Target, arginyl-tRNA synthetase from Flavobacteriales (possibly a single domain): MPIYNISYRDKEQDKLINLELGRPYSILDKIKIGGVGSRRMVLEGFSSEVKSLKSKVSGLQYGSIEIRPKGIILHINRGLDVFAWTIPFYHLSIFNGNSLKIHGGADYVQFAKEKSWEENRGFFERLLRLKSKFHEELIS

Starting minibinder, 93 residues: SEELSFEELKEVAKLLVEFYGDSDDFDLSGFLFSREEEAIVRGLVIILKIDKKALDNLDSVESEENDDGSWTVTLYDEDGNIIDEVTVYPSDN

The two are predicted to dock like this:
Amino acid sequence: MPIYNISYRDKEQDKLINLELGRPYSILDKIKIGGVGSRRMVLEGFSSEVKSLKSKVSGLQYGSIEIRPKGIILHINRGLDVFAWTIPFYHLSIFNGNSLKIHGGADYVQFAKEKSWEENRGFFERLLRLKSKFHEELIS
Amino acid sequence: SEELSFEELKEVAKLLVEFYGDSDDFDLSGFLFSREEEAIVRGLVIILKIDKKALDNLDSVESEENDDGSWTVTLYDEDGNIIDEVTVYPSDN
């Protein structure tokens, strides 16, 4: 489960992320897709193996999602640090129940449902479309 | 992650209007722009939707964040005359 501290640029980390998930979409691809980043969402919970990402100070904690050609980057703010959890499409599961859960395999984070989903409805539709297309291309 | 030039931002706005027309099936907050870049593109898209040729004489753009978090985007021709001006709200992403 790769989680990177991306608070400062590290070219070796960028290489690893690009190898796993592909390079950032070009601007033309972003236009064709309609956008590849979510609006920020409030983090409400963490599974045990990623609980260290939870902020220890009071107040809201934010995260967001960036789509890459082969998966997503889950951006998590904790104080002055920004963490990137890389999740390939074959490990990604999204559950929109009482909370919005984003899984990388068995591990997950929870976002506040009502604002997260409503503000990002178009984003999640695009993400699910791109994930489905990726899997179709692997089969063919 | 790299800053876009004015010419690149202008091209983005033109392509968005060409691809989507009057539709809003895209979200500029998802392009991972800086707040200034997003404001500029939002402003150019608004102006282009009104007049497809509005950017033909566009030489430069200035933007300024206002006290309420909005941005005023001002378009100039090569002689320094104001072509148009628009106020927009970029996202918090």

The site comprised a target helix bearing Ile27, Leu28, Lys30, Ile31 and Lys32, the loop from Gly34 to Arg39, and Glu66 on a strand. The binder's first helix lay against the target's two isoleucines, while its loop from Phe26 to Phe33 ran along the target loop. All structures and effects on binding here are a model's plausible estimates, and none was measured.

Each design was made from the best sequence so far, called the parent sequence. Residues are the binder's unless assigned to the target.

## Design 1

With V12A+L16V+L32M, predicted binding fell sharply. Ala12 still touched target Ile27, and Met32 added target Val36 and Gly37 to its Glu66 contact, but the shorter Val16 lost target Ile31. The hydrogen bonds from Tyr20 and Asp27 to the target backbone also went. Trimming the helix's hydrophobic face may have loosened the fit.

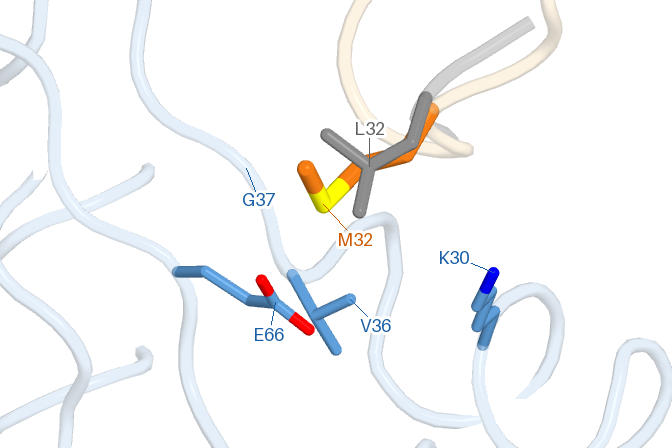
L32M near target Lys30, Val36, Gly37 and Glu66, with the old side chain gray, the new one orange and target residues blue. Dashes in these pictures mark polar contacts in a single prediction; the description keeps to bonds found in a majority of the models.

## Design 2

The L16F+D27W+G30L variant was predicted to be a far weaker binder than the parent sequence. It could not be placed reliably on the target. Leu16 had touched target Ile31, Asp27 had formed a salt bridge with target Arg39, and Gly30 had hydrogen-bonded backbone to backbone with target Val36 and Gly37. Such a close approach probably left little room for leucine.

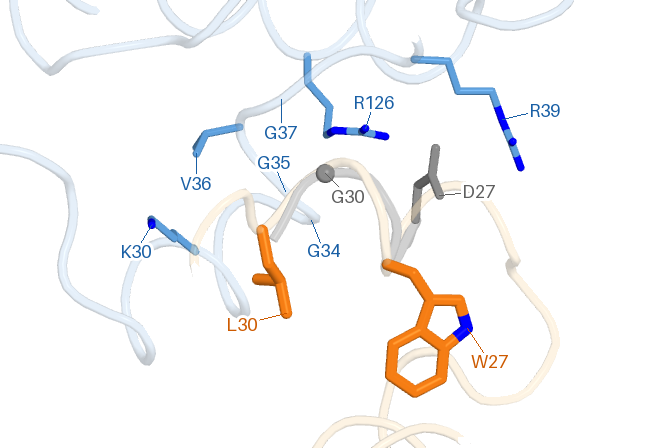
G30L and D27W near target Gly34 to Gly37 and Arg39.

## Design 3

For V12T+L15M+D27N, binding was expected to be much weaker. Thr12 kept target Ile27, and Met15 moved there from target Ile31. Neutral Asn27 only grazed target Arg39, losing both the salt bridge and the backbone bond to target Gly34. Ser29 also let go of that arginine, so the missing charge plausibly contributed.

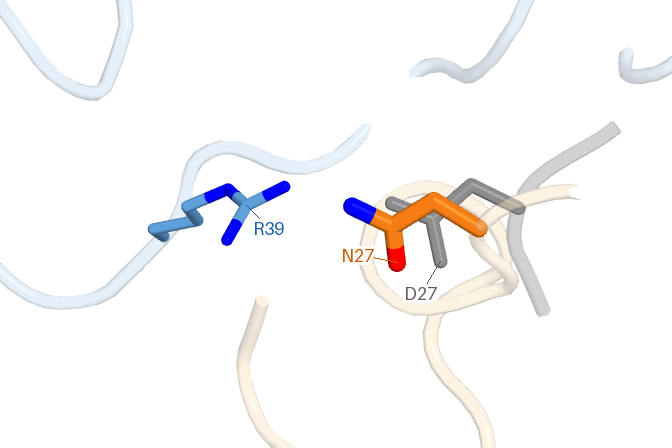
D27N beside target Arg39, with the old binder laid onto the new pose.

## Design 4

The predicted verdict on L32P+I46V was much worse binding. No dependable pose emerged. Leu32 had rested on target Glu66, whereas Ile46 had no lasting target contact. Proline restricts the backbone and lacks an amide hydrogen, which may have disturbed the binding loop.

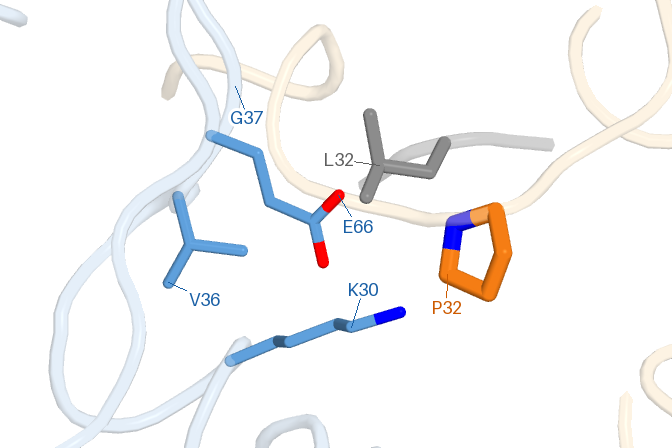
L32P near target Lys30, Val36, Gly37 and Glu66, with the variant laid onto the earlier pose.

## Design 5

Modelled binding dropped steeply with Y20L+N93L. Tyr20 had hydrogen-bonded to the backbone of target Ile31, and Asn93 to that of target Ser38 and Arg40. Leucine side chains cannot make such bonds, and neither stayed in contact. The binder shifted, bringing Glu11 to target Leu28 and Lys32 and Val12 to target Leu28, while Phe26, Asp27 and Ser29 lost contacts with the target loop.

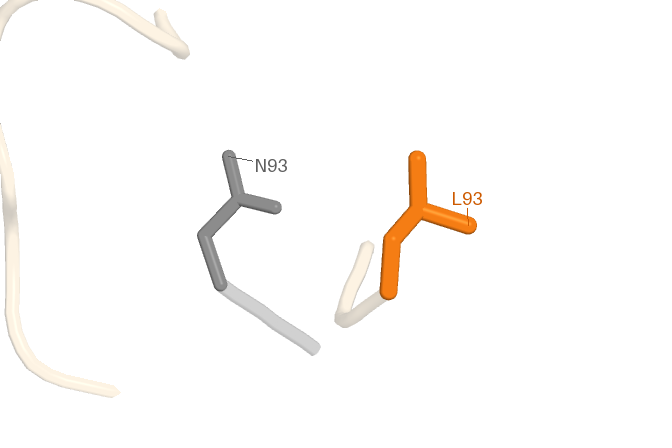
N93L, with the old binder laid onto the new pose and no target residue close enough to draw.

## Design 6

Built from the parent sequence, L16M+F31L+D92E was predicted to bind far more weakly. Its position on the target was uncertain. Leu16 had met target Ile31, and Asp92 had only brushed target Arg40. Phe31 had covered target Ile27, Lys30, Ile31, Gly34 and Gly35, and leucine may have been a poor substitute for a flat ring against those exposed glycines.

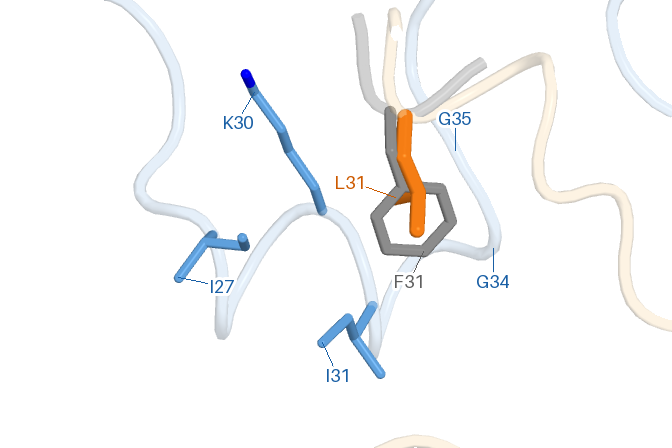
F31L among target Ile27, Lys30, Ile31, Gly34 and Gly35.

## Design 7

We expected V12A+F31Y to bind much less well than the parent sequence. Ala12 now only skimmed the target helix. Tyr31 kept most of the phenylalanine's packing but lost target Ile27 and the hydrogen bond to target Lys30. Phe26, Asp27 and Ser29 lost contacts too. Both designs with Ala12 had fared poorly, suggesting it was too small.

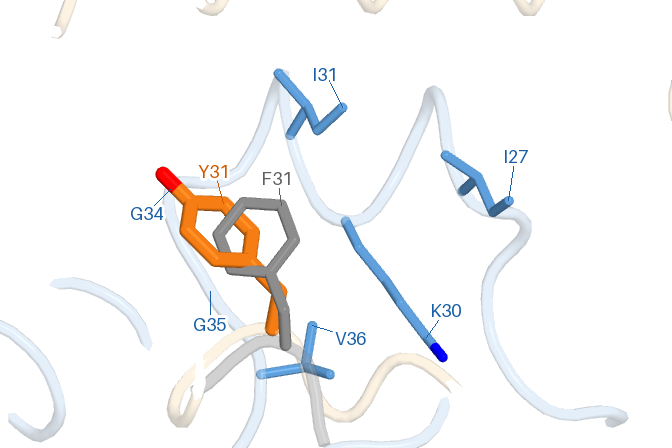
F31Y among target Ile27, Lys30, Ile31 and Gly34 to Val36.

## Design 8

For V12W+G30L+N93Y, the prediction was greatly worsened binding. The model found no convincing pose. Larger side chains had replaced Val12 against target Ile27, Gly30 against the target loop, and Asn93 beside target Arg39. As in design 2, crowding at position 30 was a likely but untested cause.

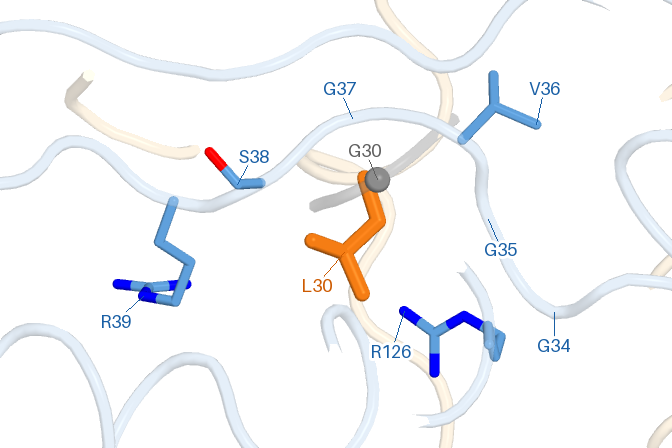
G30L beside target Gly34 to Arg39.

## Design 9

With F26P+F31Y, predicted binding went up, and this became the parent sequence. Pro26 gave up the phenylalanine's contact with target Gly34, while Tyr31 lay on target Lys30, Ile31, Gly34 and Gly35. The binder shifted: Glu11 and Val12 reached target Leu28, Glu11 formed a salt bridge with target Lys32, and Tyr20, Asp27 and Ser29 lost hydrogen bonds.

Design 5 had gained the same contacts, so these alone did not explain the result. Given design 7, the effect of Tyr31 seemed to depend on the accompanying change. Proline may have stiffened the loop in a useful shape.

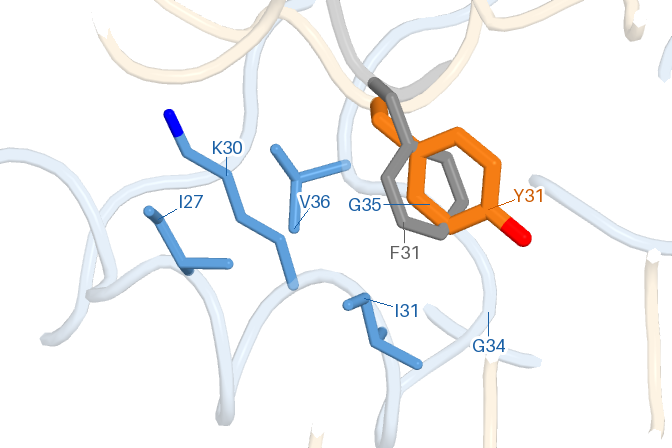
F31Y against target Ile27, Lys30, Ile31 and Gly34 to Val36.

## Design 10

The L15Y+F19V+E37H variant was predicted to be much weaker than the new parent sequence. It had no trustworthy pose. Leu15 and Phe19 had both pressed on target Ile31, and Glu37 had touched target Ile27 and formed a salt bridge with target Lys30. Reshaped packing and the lost charge could each have mattered.

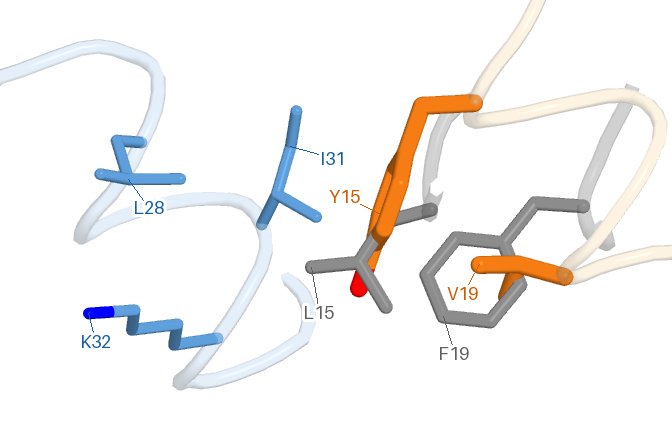
L15Y and F19V near target Leu28, Ile31 and Lys32.

## Design 11

For E8D+S34T+E36K, binding was expected to be stronger, and all three changes were carried into the parent sequence. Asp8 touched target Leu28 as Glu8 had, Thr34 grazed target Lys30 as Ser34 had, and position 36 still made no lasting contact. These contacts did not account for the gain.

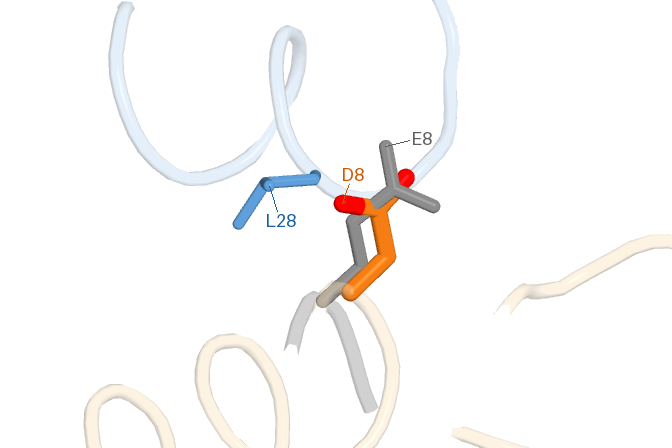
E8D beside target Leu28.

## Design 12

The computed verdict on E11Y+V12I+L15F was far poorer binding. Tyr11 touched target Lys32 as well as Leu28, Ile12 lost target Leu28, and Phe15 stayed on target Ile31. However, Leu16 and Phe19 came off target Ile31, and Val41 off target Ile27. The added bulk may have propped the helices apart.

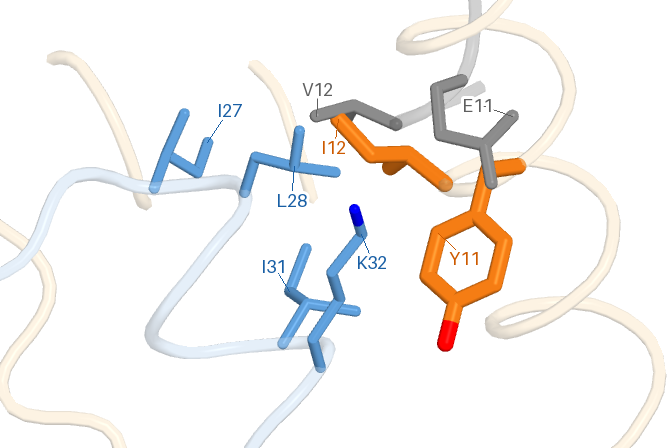
V12I and E11Y near target Ile27, Leu28, Ile31 and Lys32.

## Design 13

Predicted binding fell a long way with V12S+L32A+Y89W. Small, polar Ser12 scarcely reached target Leu28 and Ile31, where valine had packed. Ala32 kept the backbone hydrogen bond to target Lys30 and the contact with target Val36, but lost target Gly37 and Glu66. Val41 left target Ile27, and position 89 remained out of steady contact. Thinner hydrophobic packing was the likely cost.

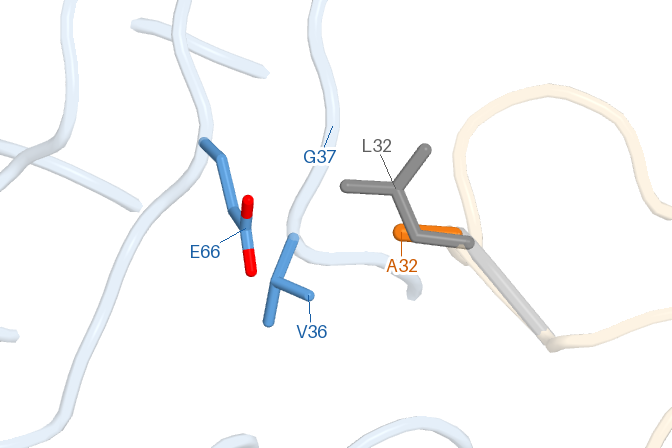
L32A near target Val36, Gly37 and Glu66.

## Design 14

Against the parent sequence, E2D+L9A was predicted to be the weaker binder. Neither position held a target contact before or after. Removing the leucine might have weakened the binder's own packing around its first helix.

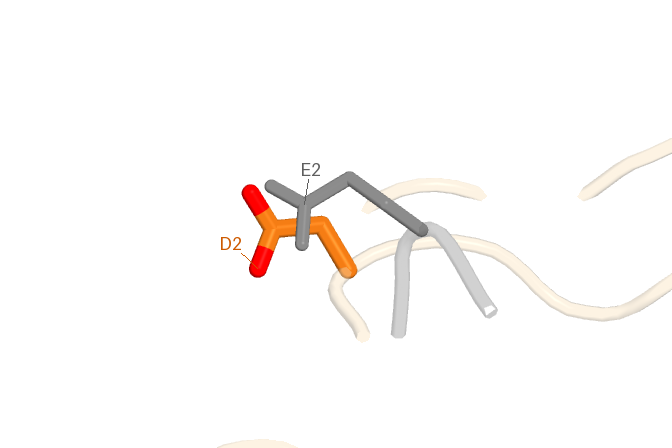
E2D, with no target residue close enough to draw.

## Design 15

We expected E2D+I82V to bind about as well as the parent sequence, which was retained. Both changes were conservative, and neither position engaged the target. Because E2D appeared tolerable here, L9A was the likelier cause of the decline in design 14.

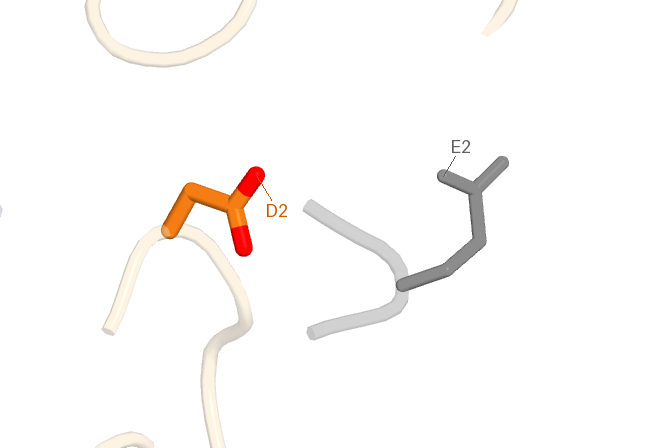
E2D, with the old binder laid onto the new pose and no target residue near enough to draw.

## Design 16

For L32A+L55I, the prediction was worse binding. Ala32 again lost target Gly37 and Glu66 while keeping its backbone bond, and position 55 made no lasting contact. Target Ile27 gained Val12 but lost Val41. The milder decline than in design 13 suggested that V12S or Y89W had added to the damage there.

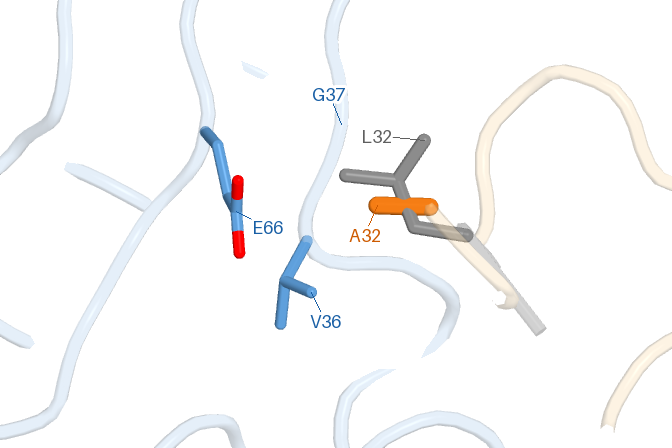
L32A beside target Val36, Gly37 and Glu66.

## Design 17

With L4I+E11K+Y31L, modelled binding dropped heavily. No reliable pose remained. Leu4 had touched target Ile27, and Glu11 target Leu28. Lys11 may have been repelled by nearby target Lys32, and Leu31, as in design 6, removed the ring that had covered target Gly34 and Gly35.

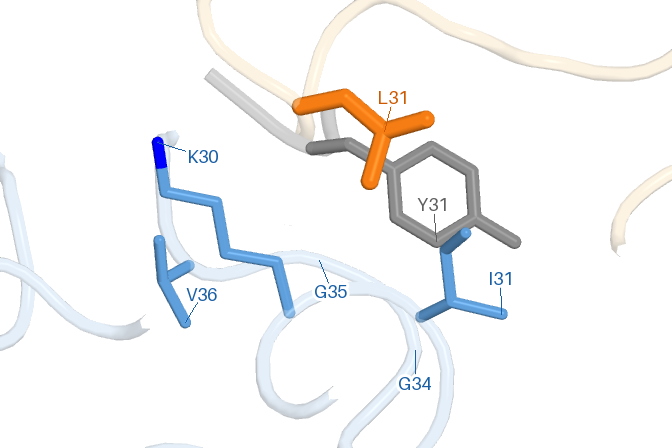
Y31L near target Lys30, Ile31 and Gly34 to Val36.

## Design 18

Made from the parent sequence, Y31F+F33A was predicted to bind far more weakly. Its placement was uncertain. Phe33 had packed against target Ile27, Lys30 and Ile31, a surface alanine could hardly cover. Since Phe31 had served in the starting binder, F33A was the stronger suspect, though it was never tested alone.

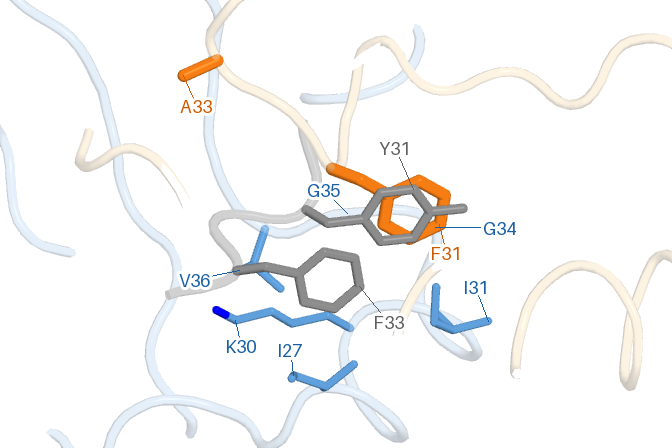
Y31F and F33A near target Ile27, Lys30, Ile31 and Gly34 to Val36.

## What the predictions favor

The best sequence was design 11, carrying E8D+F26P+F31Y+S34T+E36K. It had a confidently modelled interface and was predicted to bind better than the starting binder.

Final sequence: SEELSFEDLKEVAKLLVEFYGDSDDPDLSGYLFTRKEEAIVRGLVIILKIDKKALDNLDSVESEENDDGSWTVTLYDEDGNIIDEVTVYPSDN

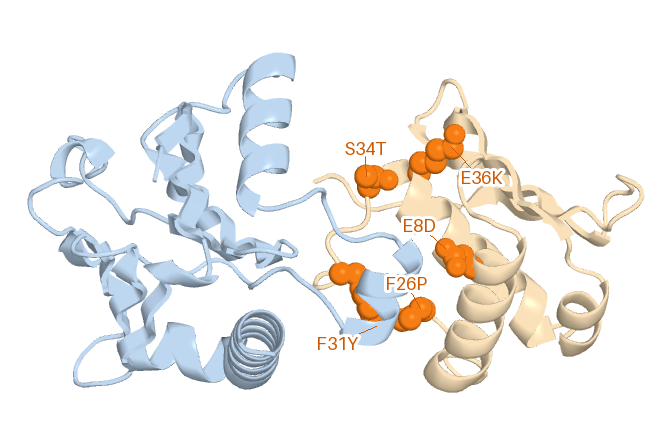
The final complex, with the target pale blue, the binder pale orange and side chains that differ from the start as orange spheres.

The predictions favor close hydrophobic cover of the target helix. Val12, Leu15, Leu16 and Phe19 surrounded target Ile31, while Leu4, Phe33 and Val41 covered target Ile27, and Asp8, Glu11 and Val12 met target Leu28. Along the target loop, they favor glycine at 30 for backbone pairing, an aromatic ring at 31, and leucine at 32 reaching target Glu66. Acidic Asp27 and Glu37 complemented target Arg39 and Lys30. Tyr31 improved predicted binding only when introduced with Pro26.

Because changes always came in groups, the cautions apply to patterns rather than single residues. The predictions argue against shrinking or enlarging the hydrophobic face of the first helix, adding bulk at 30, removing the rings at 31 or 33, putting alanine or proline at 32, and losing the acids that face the target's positive charges.